The surface covered by this binder was a run of loops, mixing hydrophobic and charged side chains, on the secreted effector protein pipB2 of Streptomyces lavendulae. The binder, a 66-residue miniprotein, lay against it with two helices and an N-terminal loop. All the structures and outcomes below are model predictions, and none was tested at the bench.

The target sequence, possibly one domain of the protein: MELRAADPEAAHWPARRLEDGSPYGADLRGAVLDGADLVSAELHGTDARGARLRGARIMGASLLDTDLRGADLSGARLRENFFEVLLDDETRVAGLTGTVFGPARLEDPAGTHHALTGADLEDWLRSRGATASVIAPLGPRRP

The starting binder: MSKRKKKTEKERLEEIYDRMIDFIERLIFSLGKAIEKNDDEETEELMNFLKDRIEKLEKLKKEIAQ

Predicted starting complex, target first:
């Protein structure tokens, strides 16, 4: 069964260039960052495809719009992270621990993106050996 | 059928600023929970995250004003 792409912009996750042609975010593709201290780092918009982050300390970092397809986060330590990231079946999370805020996006083998929210994200992570939990959204903020 | 607009640098920075406010709010909520549990290590860690975020927010605000 083929699912339609939810948004054509998903093929450009997020747009890699600003209007003036400069890069939208950092390029860490394939970087070796095992054990790195990324506590409270700002990684918004980062292209981290294939990055190695084994055992990295990522607590409190913002991963908003970070591309983690093919990245290795085995044993990474998270806590209170914006984990609105792009994942695929090659992303490794075995032994990843901590708490995150979703939703994430999962790219399937056909290149289609699917939202992973709440329990779906927890199930995805747990099925791949993580012990992370997804913190529920705050309740209604404006009564 | 129009193409998606790419963002200007100012628009990108403004988006990051708005999302950083959301992040700070979540950290404050989590900090409150850690205090209720008397988890001193977690409380200190979350306070450090919050301090770092506030510093980044201040820098970002200056960048946007330019």
């Amino acid at each position: 069964m083929e699912l339609r792409a939810a948004d054509p912009e998903a093929a450009h996750w997020p747009a890699r260039r600003l209007e003036d042609g400069s890069p939208y975010g950092a390029d860490l593709r394939g970087a070796v960052l095992d054990g790195a201290d990324l506590v409270s780092a700002e990684l918004h918009g980062t292209d981290a495809r294939g990055a190695r982050l084994r055992g990295a300390r990522i607590m409190g970092a913002s991963l908003l719009d970070t591309d983690l397809r093919g990245a290795d986060l085995s044993g990474a330590r998270l806590r209170e992270n914006f984990f609105e990231v792009l994942l695929d079946d090659e992303t490794r999370v075995a032994g990843l621990t901590g708490t995150v805020f979703g939703p994430a996006r999962l790219e399937d083998p056909a290149g289609t993106h699917h939202a992973l929210t709440g329990a779906d994200l927890e199930d995805w992570l747990r099925s791949r050996g993580a012990t992370a939990s997804v913190i529920a959204p705050l309740g209604p903020r404006r009564p | 059928m129009s193409k998606r607009k790419k963002k200007t640098e100012k628009e990108r920075l403004e988006e990051i600023y708005d999302r950083m406010i959301d992040f700070i709010e979540r950290l404050i909520f989590s900090l409150g929970k850690a205090i209720e549990k008397n988890d001193d290590e977690e409380t200190e860690e979350l306070m450090n995250f919050l301090k770092d975020r506030i510093e980044k927010l201040e820098k970002l605000k200056k960048e946007i004003a330019q």

Each round added mutations to the best design so far and was compared with it. Residues of the target are labelled as such, and all others belong to the binder.

## Round 1: positions 9, 15 and 59

With p.Glu9Lys, p.Glu15Tyr and p.Lys59Arg in place, the binder was predicted to far outperform the starting design. In helix 1, Glu9 and Glu15 had sat near the like charges of target Asp20 and Asp65. Lys9 merely grazed target Leu18, but Tyr15 packed against target Leu64 and Asp65 and hydrogen-bonded to the latter. Met20 also gained contacts, while position 59 made no steady contact before or after. Trading repulsion for packing probably helped, and all three mutations were kept.

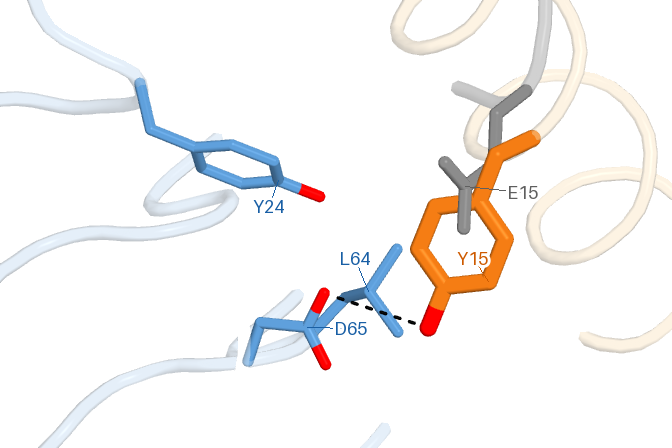
The p.Glu15Tyr site near target Tyr24, Leu64 and Asp65, with the old side chain gray, the new one orange and target residues blue. In every panel, a dashed line is a polar contact in that particular model; the text counts only contacts that most of the models share.

## Round 2: positions 42, 53 and 56

In the presence of p.Glu42Asp, p.Arg53Gln and p.Lys56Ser, predicted binding appeared greatly diminished. On helix 2, Asp42 preserved a salt bridge to target Arg79. Neutral Gln53, however, lost the salt bridge to target Glu42 and backbone hydrogen bonds to target Ser40 and Ala41. Ser56 hydrogen-bonded to target Glu42 in place of target Ser40, and the binder shifted. Removing positive charge beside an acidic residue may have been costly, and the mutations were dropped.

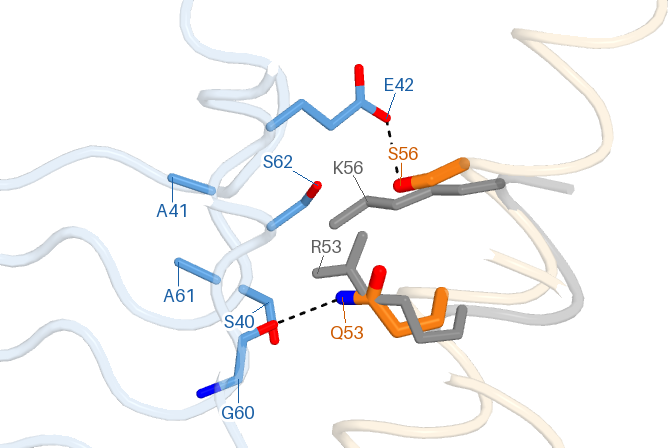
Mutations p.Arg53Gln and p.Lys56Ser beside target Ser40, Ala41, Glu42 and Gly60.

## Round 3: positions 15 and 19

When p.Tyr15His and p.Arg19Gln were introduced, the model showed much looser binding. His15 left target Leu64 and Asp65 for a hydrogen bond with target Glu84. Gln19 still touched target Leu64 and Phe82 but, being uncharged, could not replace the salt bridge from Arg19 to target Glu84. The binder moved, losing N-terminal loop contacts. Either mutation could have been responsible, and neither was kept.

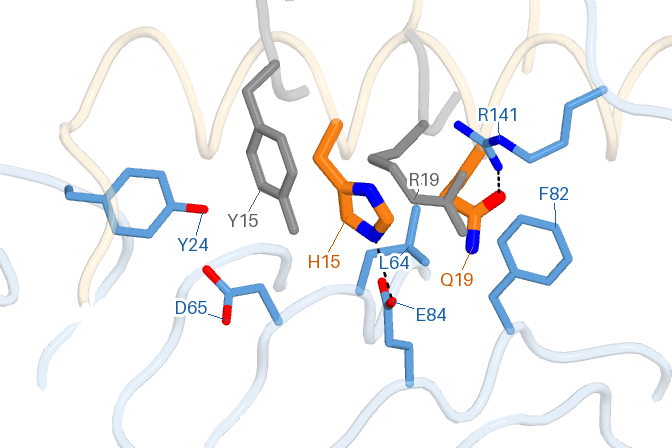
Mutations p.Arg19Gln and p.Tyr15His with target Leu64, Asp65, Phe82 and Glu84.

## Round 4: positions 7, 20 and 42

Following p.Lys7Glu, p.Met20Phe and p.Glu42Gln, the modelled complex showed severely impaired binding. Glu7 retained the hydrogen bond to target Glu19, which ran between backbones. Met20 had nestled among target His44, Ser62, Leu64 and Phe82, whereas the rigid Phe20 only skimmed that area. Gln42 gave up the salt bridge to target Arg79. Poorer fit and lost charge pairing were both plausible causes, and the set was discarded.

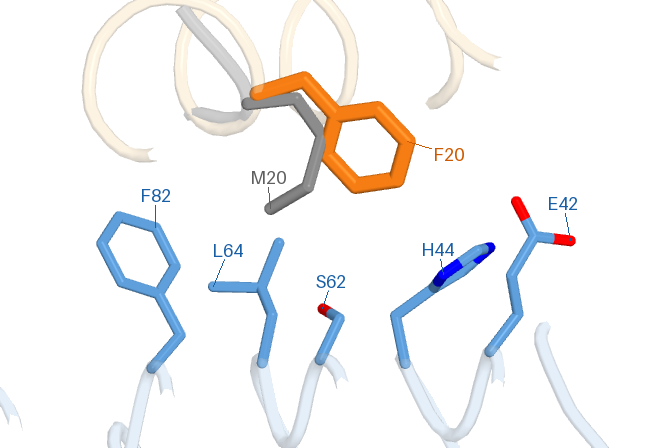
The p.Met20Phe site facing target His44, Ser62, Leu64 and Phe82.

## Round 5: positions 29 and 42

The pair p.Phe29Asn and p.Glu42Asp was flagged as probably tighter than the best design so far. Asn29 rested on target Leu138 as the phenylalanine had, the shorter Asp42 still paired with target Arg79, and Ser30 gained packing against target Glu80. These modest changes did not clearly explain the gain, though it suggested that Asp42 had not been the main problem in round 2. Both mutations were carried forward.

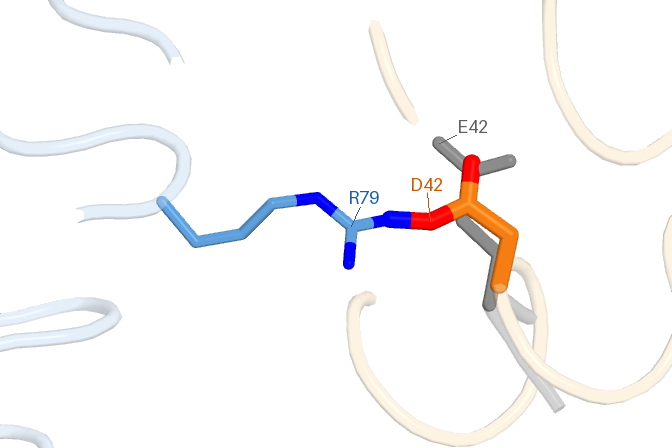
The p.Glu42Asp site opposite target Arg79.

## Round 6: positions 12 and 26

Next to the best design so far, the variant with p.Arg12Thr and p.Arg26Tyr was predicted to bind far worse. Thr12 stayed against target Leu18 and Tyr24, while Tyr26 stayed against target Phe101, Pro137 and Leu138 and added target Phe82. The arginines' hydrogen bonds to the backbone of target Tyr24 and Gly102 disappeared, and Phe49 lost touch with target Arg79. The contacts alone did not establish why the cost was so large. Both mutations were dropped.

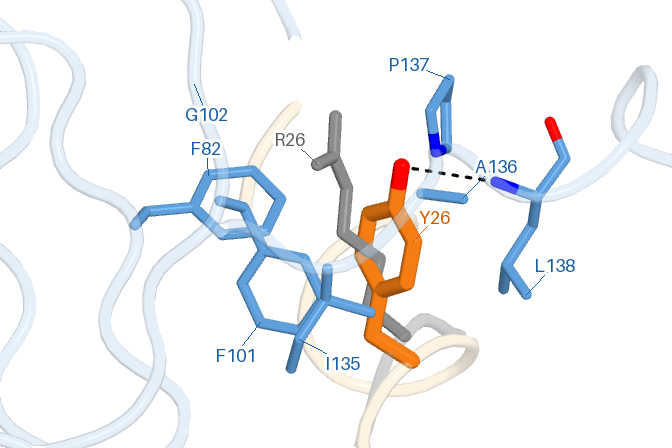
The p.Arg26Tyr site among target Phe82, Phe101, Gly102, Pro137 and Leu138.

## Round 7: positions 4 and 23

With p.Arg4Gln and p.Phe23Gly in place, the binder was expected to badly underperform the best design so far. Arg4 had only brushed target His12 and Trp13, and Gln4 made no steady contact. Phe23 had covered target Ala61, Ser62, Phe82 and Phe101, but glycine scarcely reached Phe82, and the binder slid. Glycine offers no side chain and tends to destabilize helices, making it the likelier culprit. Neither mutation was kept.

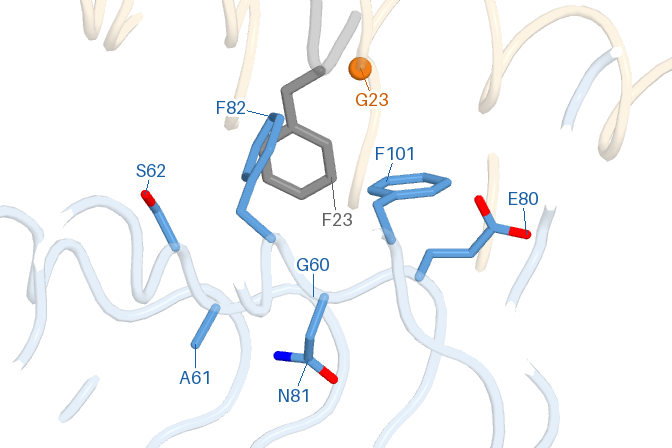
The p.Phe23Gly site over target Ala61, Ser62, Phe82 and Phe101.

## Round 8: positions 19 and 27

In the presence of p.Arg19Leu and p.Leu27Phe, modelled binding appeared sharply reduced. Leu19 lay against target Leu64 and Glu84 with no charge to offer the acid, and no longer touched target Phe82. Phe27 added that contact to those Leu27 had made with target Glu80 and Phe101, yet the binder shifted. Extra hydrophobic bulk apparently did not make up for the lost salt bridge, and the pair was discarded.

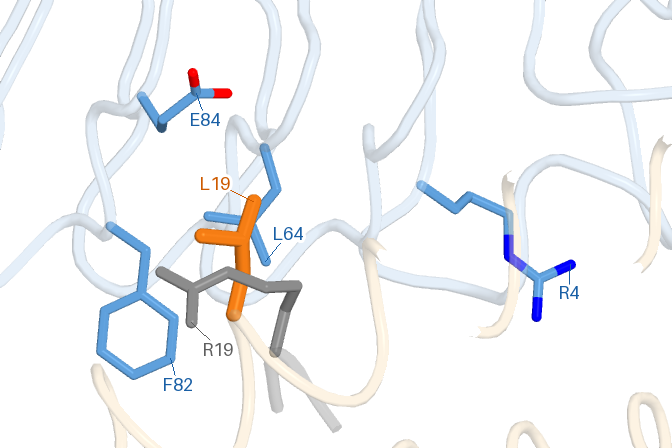
The p.Arg19Leu site with target Leu64, Phe82 and Glu84.

## Round 9: positions 19, 23 and 46

Introducing p.Arg19Leu, p.Phe23Ala and p.Leu46Gly gave far looser predicted binding. The model could not place this variant reliably, so its contacts were unknown. It lacked the arginine that paired with target Glu84, the ring that met target Phe82 and Phe101, and the leucine that leaned on target Glu80. Together these losses may have left too little to anchor it. None of the mutations was retained.

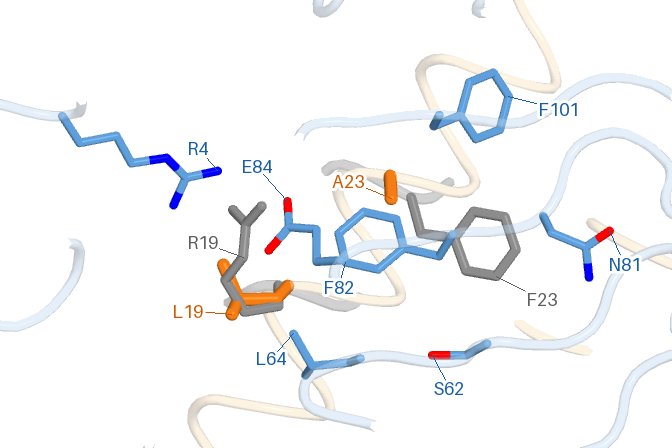
Mutations p.Phe23Ala and p.Arg19Leu, laid onto the earlier design's pose, near target Leu64, Phe82, Glu84 and Phe101.

## Round 10: positions 20, 45 and 49

Following p.Met20Leu, p.Glu45Ile and p.Phe49Tyr, the complex showed impaired binding in the prediction. Leu20 kept none of methionine's steady contacts, and Ile45 replaced a salt bridge to target Arg79 with simple packing. Tyr49 held the phenylalanine's place against target Met59, Gly60 and Arg79 and also reached target Glu80. The first two mutations thus had the more visible costs, but all three were dropped.

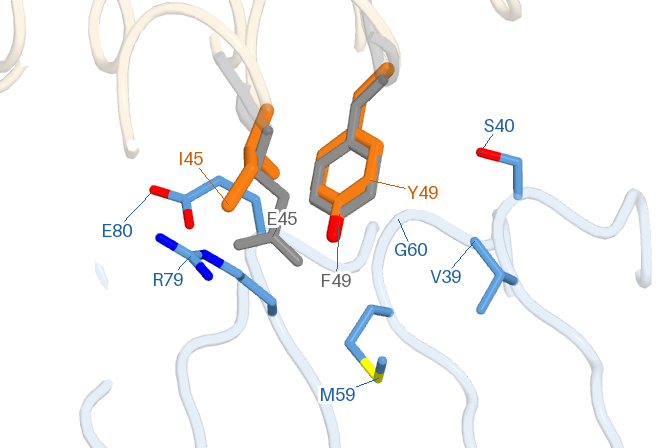
Mutations p.Phe49Tyr and p.Glu45Ile beside target Met59, Gly60, Arg79 and Glu80.

## Round 11: positions 12 and 26

The pair p.Arg12Met and p.Arg26Met was flagged as probably indistinguishable from the best design so far. Met12 packed against target Leu18 and Tyr24, and Met26 against target Phe82 and Phe101. Both backbone hydrogen bonds vanished, as in round 6, so they seemed dispensable. Methionine may have mimicked arginine's long, flexible stem better than threonine or tyrosine did. With no gain, the arginines stayed.

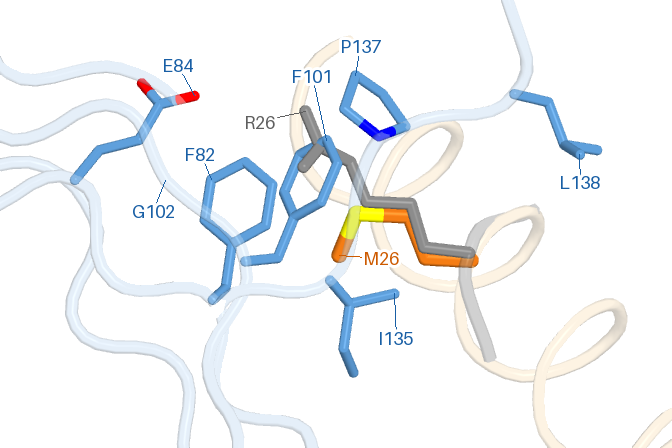
The p.Arg26Met site near target Phe82, Phe101, Gly102 and Leu138.

## Round 12: positions 12 and 52

Compared with the best design so far, the variant with p.Arg12Tyr and p.Asp52Ser was computed to bind worse. Tyr12 kept the packing on target Leu18 and Tyr24 and exchanged the backbone hydrogen bond for one to target His44, which Met20 no longer touched. The shorter Ser52 lost aspartate's hydrogen bond to target Ser40. The new contact seemed not to repay these losses, and both mutations were dropped.

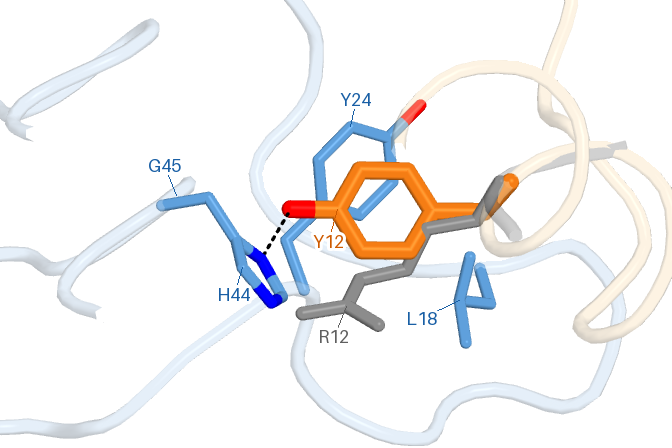
The p.Arg12Tyr site with target Leu18, Tyr24 and His44.

## Round 13: positions 27 and 45

With p.Leu27Phe and p.Glu45Arg in place, the binder was predicted to fall far short of the best design so far. Phe27 touched target Phe101 but no longer target Glu80. The charge reversal at position 45 switched its salt bridge from target Arg79 to target Glu80. As in round 8, which also included Phe27, the binder shifted and its N-terminal loop lost contacts. Ring bulk or the reversed charge may have displaced it, and neither mutation was kept.

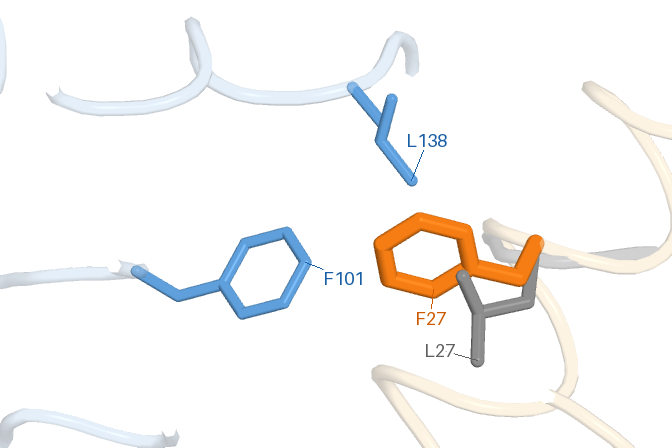
The p.Leu27Phe site near target Phe101 and Leu138, with the old binder laid onto the new pose.

## Round 14: positions 19, 30 and 42

In the presence of p.Arg19Tyr, p.Ser30His and p.Asp42Gln, computed binding appeared much weaker. Tyr19 preserved the packing on target Leu64 and Phe82 but offered target Glu84 only a hydrogen bond. His30 abandoned target Glu80 for target Ile135, Gln42 lost hold of target Arg79, and Met20 shed contacts. Neutral polar groups seemed poor substitutes for salt bridges here, and the set was discarded.

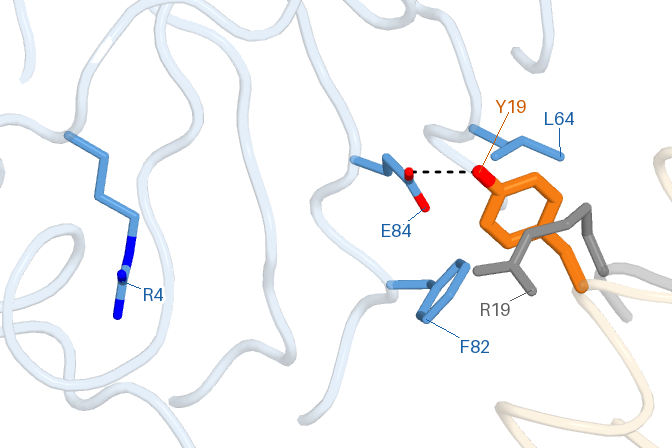
The p.Arg19Tyr site against target Leu64, Phe82 and Glu84.

## Round 15: positions 26, 27 and 45

When p.Arg26Lys, p.Leu27His and p.Glu45Phe were introduced, the model showed far looser binding. Of arginine's partners, Lys26 kept only target Phe101. His27 hydrogen-bonded to target Glu80 but left target Phe101, Phe45 lay against target Arg79 without a salt bridge, and the binder moved. Since Met26 had been tolerated with reduced contacts, positions 27 and 45 may have mattered more. All three mutations were dropped.

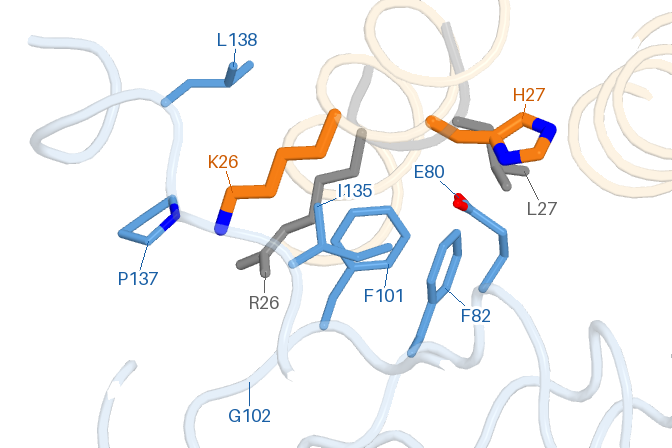
Mutations p.Arg26Lys and p.Leu27His among target Glu80, Phe101, Pro137 and Leu138.

## Round 16: positions 9 and 19

Following p.Lys9Thr and p.Arg19Tyr, the complex showed greatly impaired predicted binding, and no dependable binding arrangement emerged. Lys9 had been only lightly in touch with target Leu18, so suspicion fell mainly on Arg19 and its salt bridge to target Glu84. Every variant lacking that arginine had fared much worse, although it was never changed alone. Neither mutation was retained.

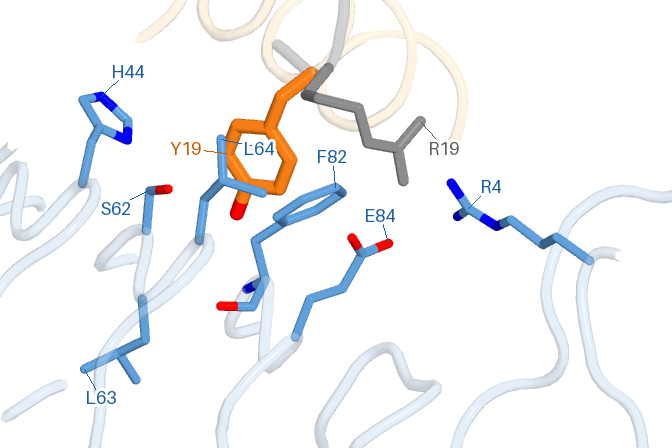
Mutation p.Arg19Tyr, laid onto the earlier design's pose, near target Leu64, Phe82 and Glu84.

## Round 17: positions 25, 26 and 49

The set p.Glu25Asp, p.Arg26Ala and p.Phe49Tyr was flagged as probably far looser than the best design so far, and its placement was too uncertain to read contacts from. Glu25 had only grazed target Leu138, and Tyr49 had preserved its packing in round 10. Alanine's inability to reach target Phe101 from position 26 was therefore a plausible, unproven cause. The set was discarded.

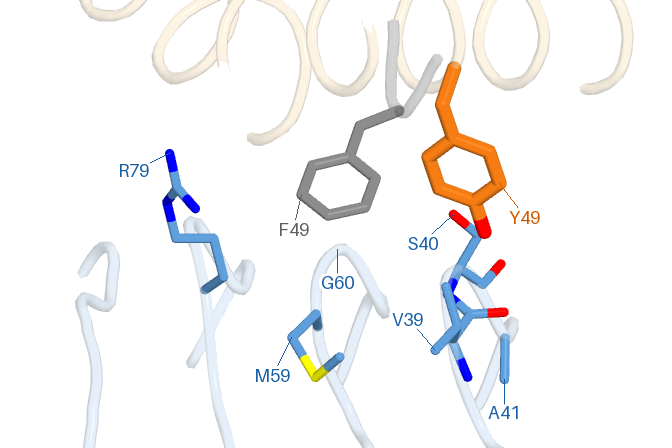
Mutation p.Phe49Tyr, laid onto the earlier design's pose, beside target Met59, Gly60 and Arg79.

## The resulting design

The best design overall came from round 5 and carried p.Glu9Lys, p.Glu15Tyr, p.Phe29Asn, p.Glu42Asp and p.Lys59Arg. It was predicted to bind far better than the starting binder, with a confidently modelled interface.

Its sequence: MSKRKKKTKKERLEYIYDRMIDFIERLINSLGKAIEKNDDEDTEELMNFLKDRIEKLERLKKEIAQ

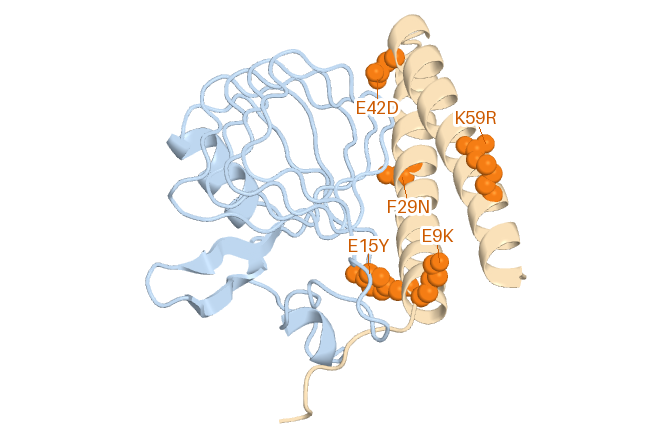
The whole final complex, with the target pale blue, the binder pale orange and side chains that differ from the start as orange spheres.

## What the target wanted

Because mutations always came in groups, the preferences at single positions were inferences. On helix 1, the predictions favored an aromatic Phe23 over target Phe82 and Phe101, flanked by flexible Met20 and aliphatic Leu27. They favored Arg19, which combined packing with a salt bridge to target Glu84, and Tyr15 against target Leu64 and Asp65. Positions 12 and 26 suited long, flexible side chains, either arginine or methionine, while position 29 needed no ring.

On helix 2, the predictions favored matching charges: acids at positions 42 and 45 for target Arg79, and Arg53 and Lys56 near target Glu42. Between them, Phe49 packed on target Met59 and Gly60, and Asp52 hydrogen-bonded to target Ser40.

The changes to avoid, by the same predictions, were placing acids near target Asp20 and Asp65, neutralizing the salt bridges, cutting position 23 or 26 down to a tiny side chain, and putting rings at position 20 or 27.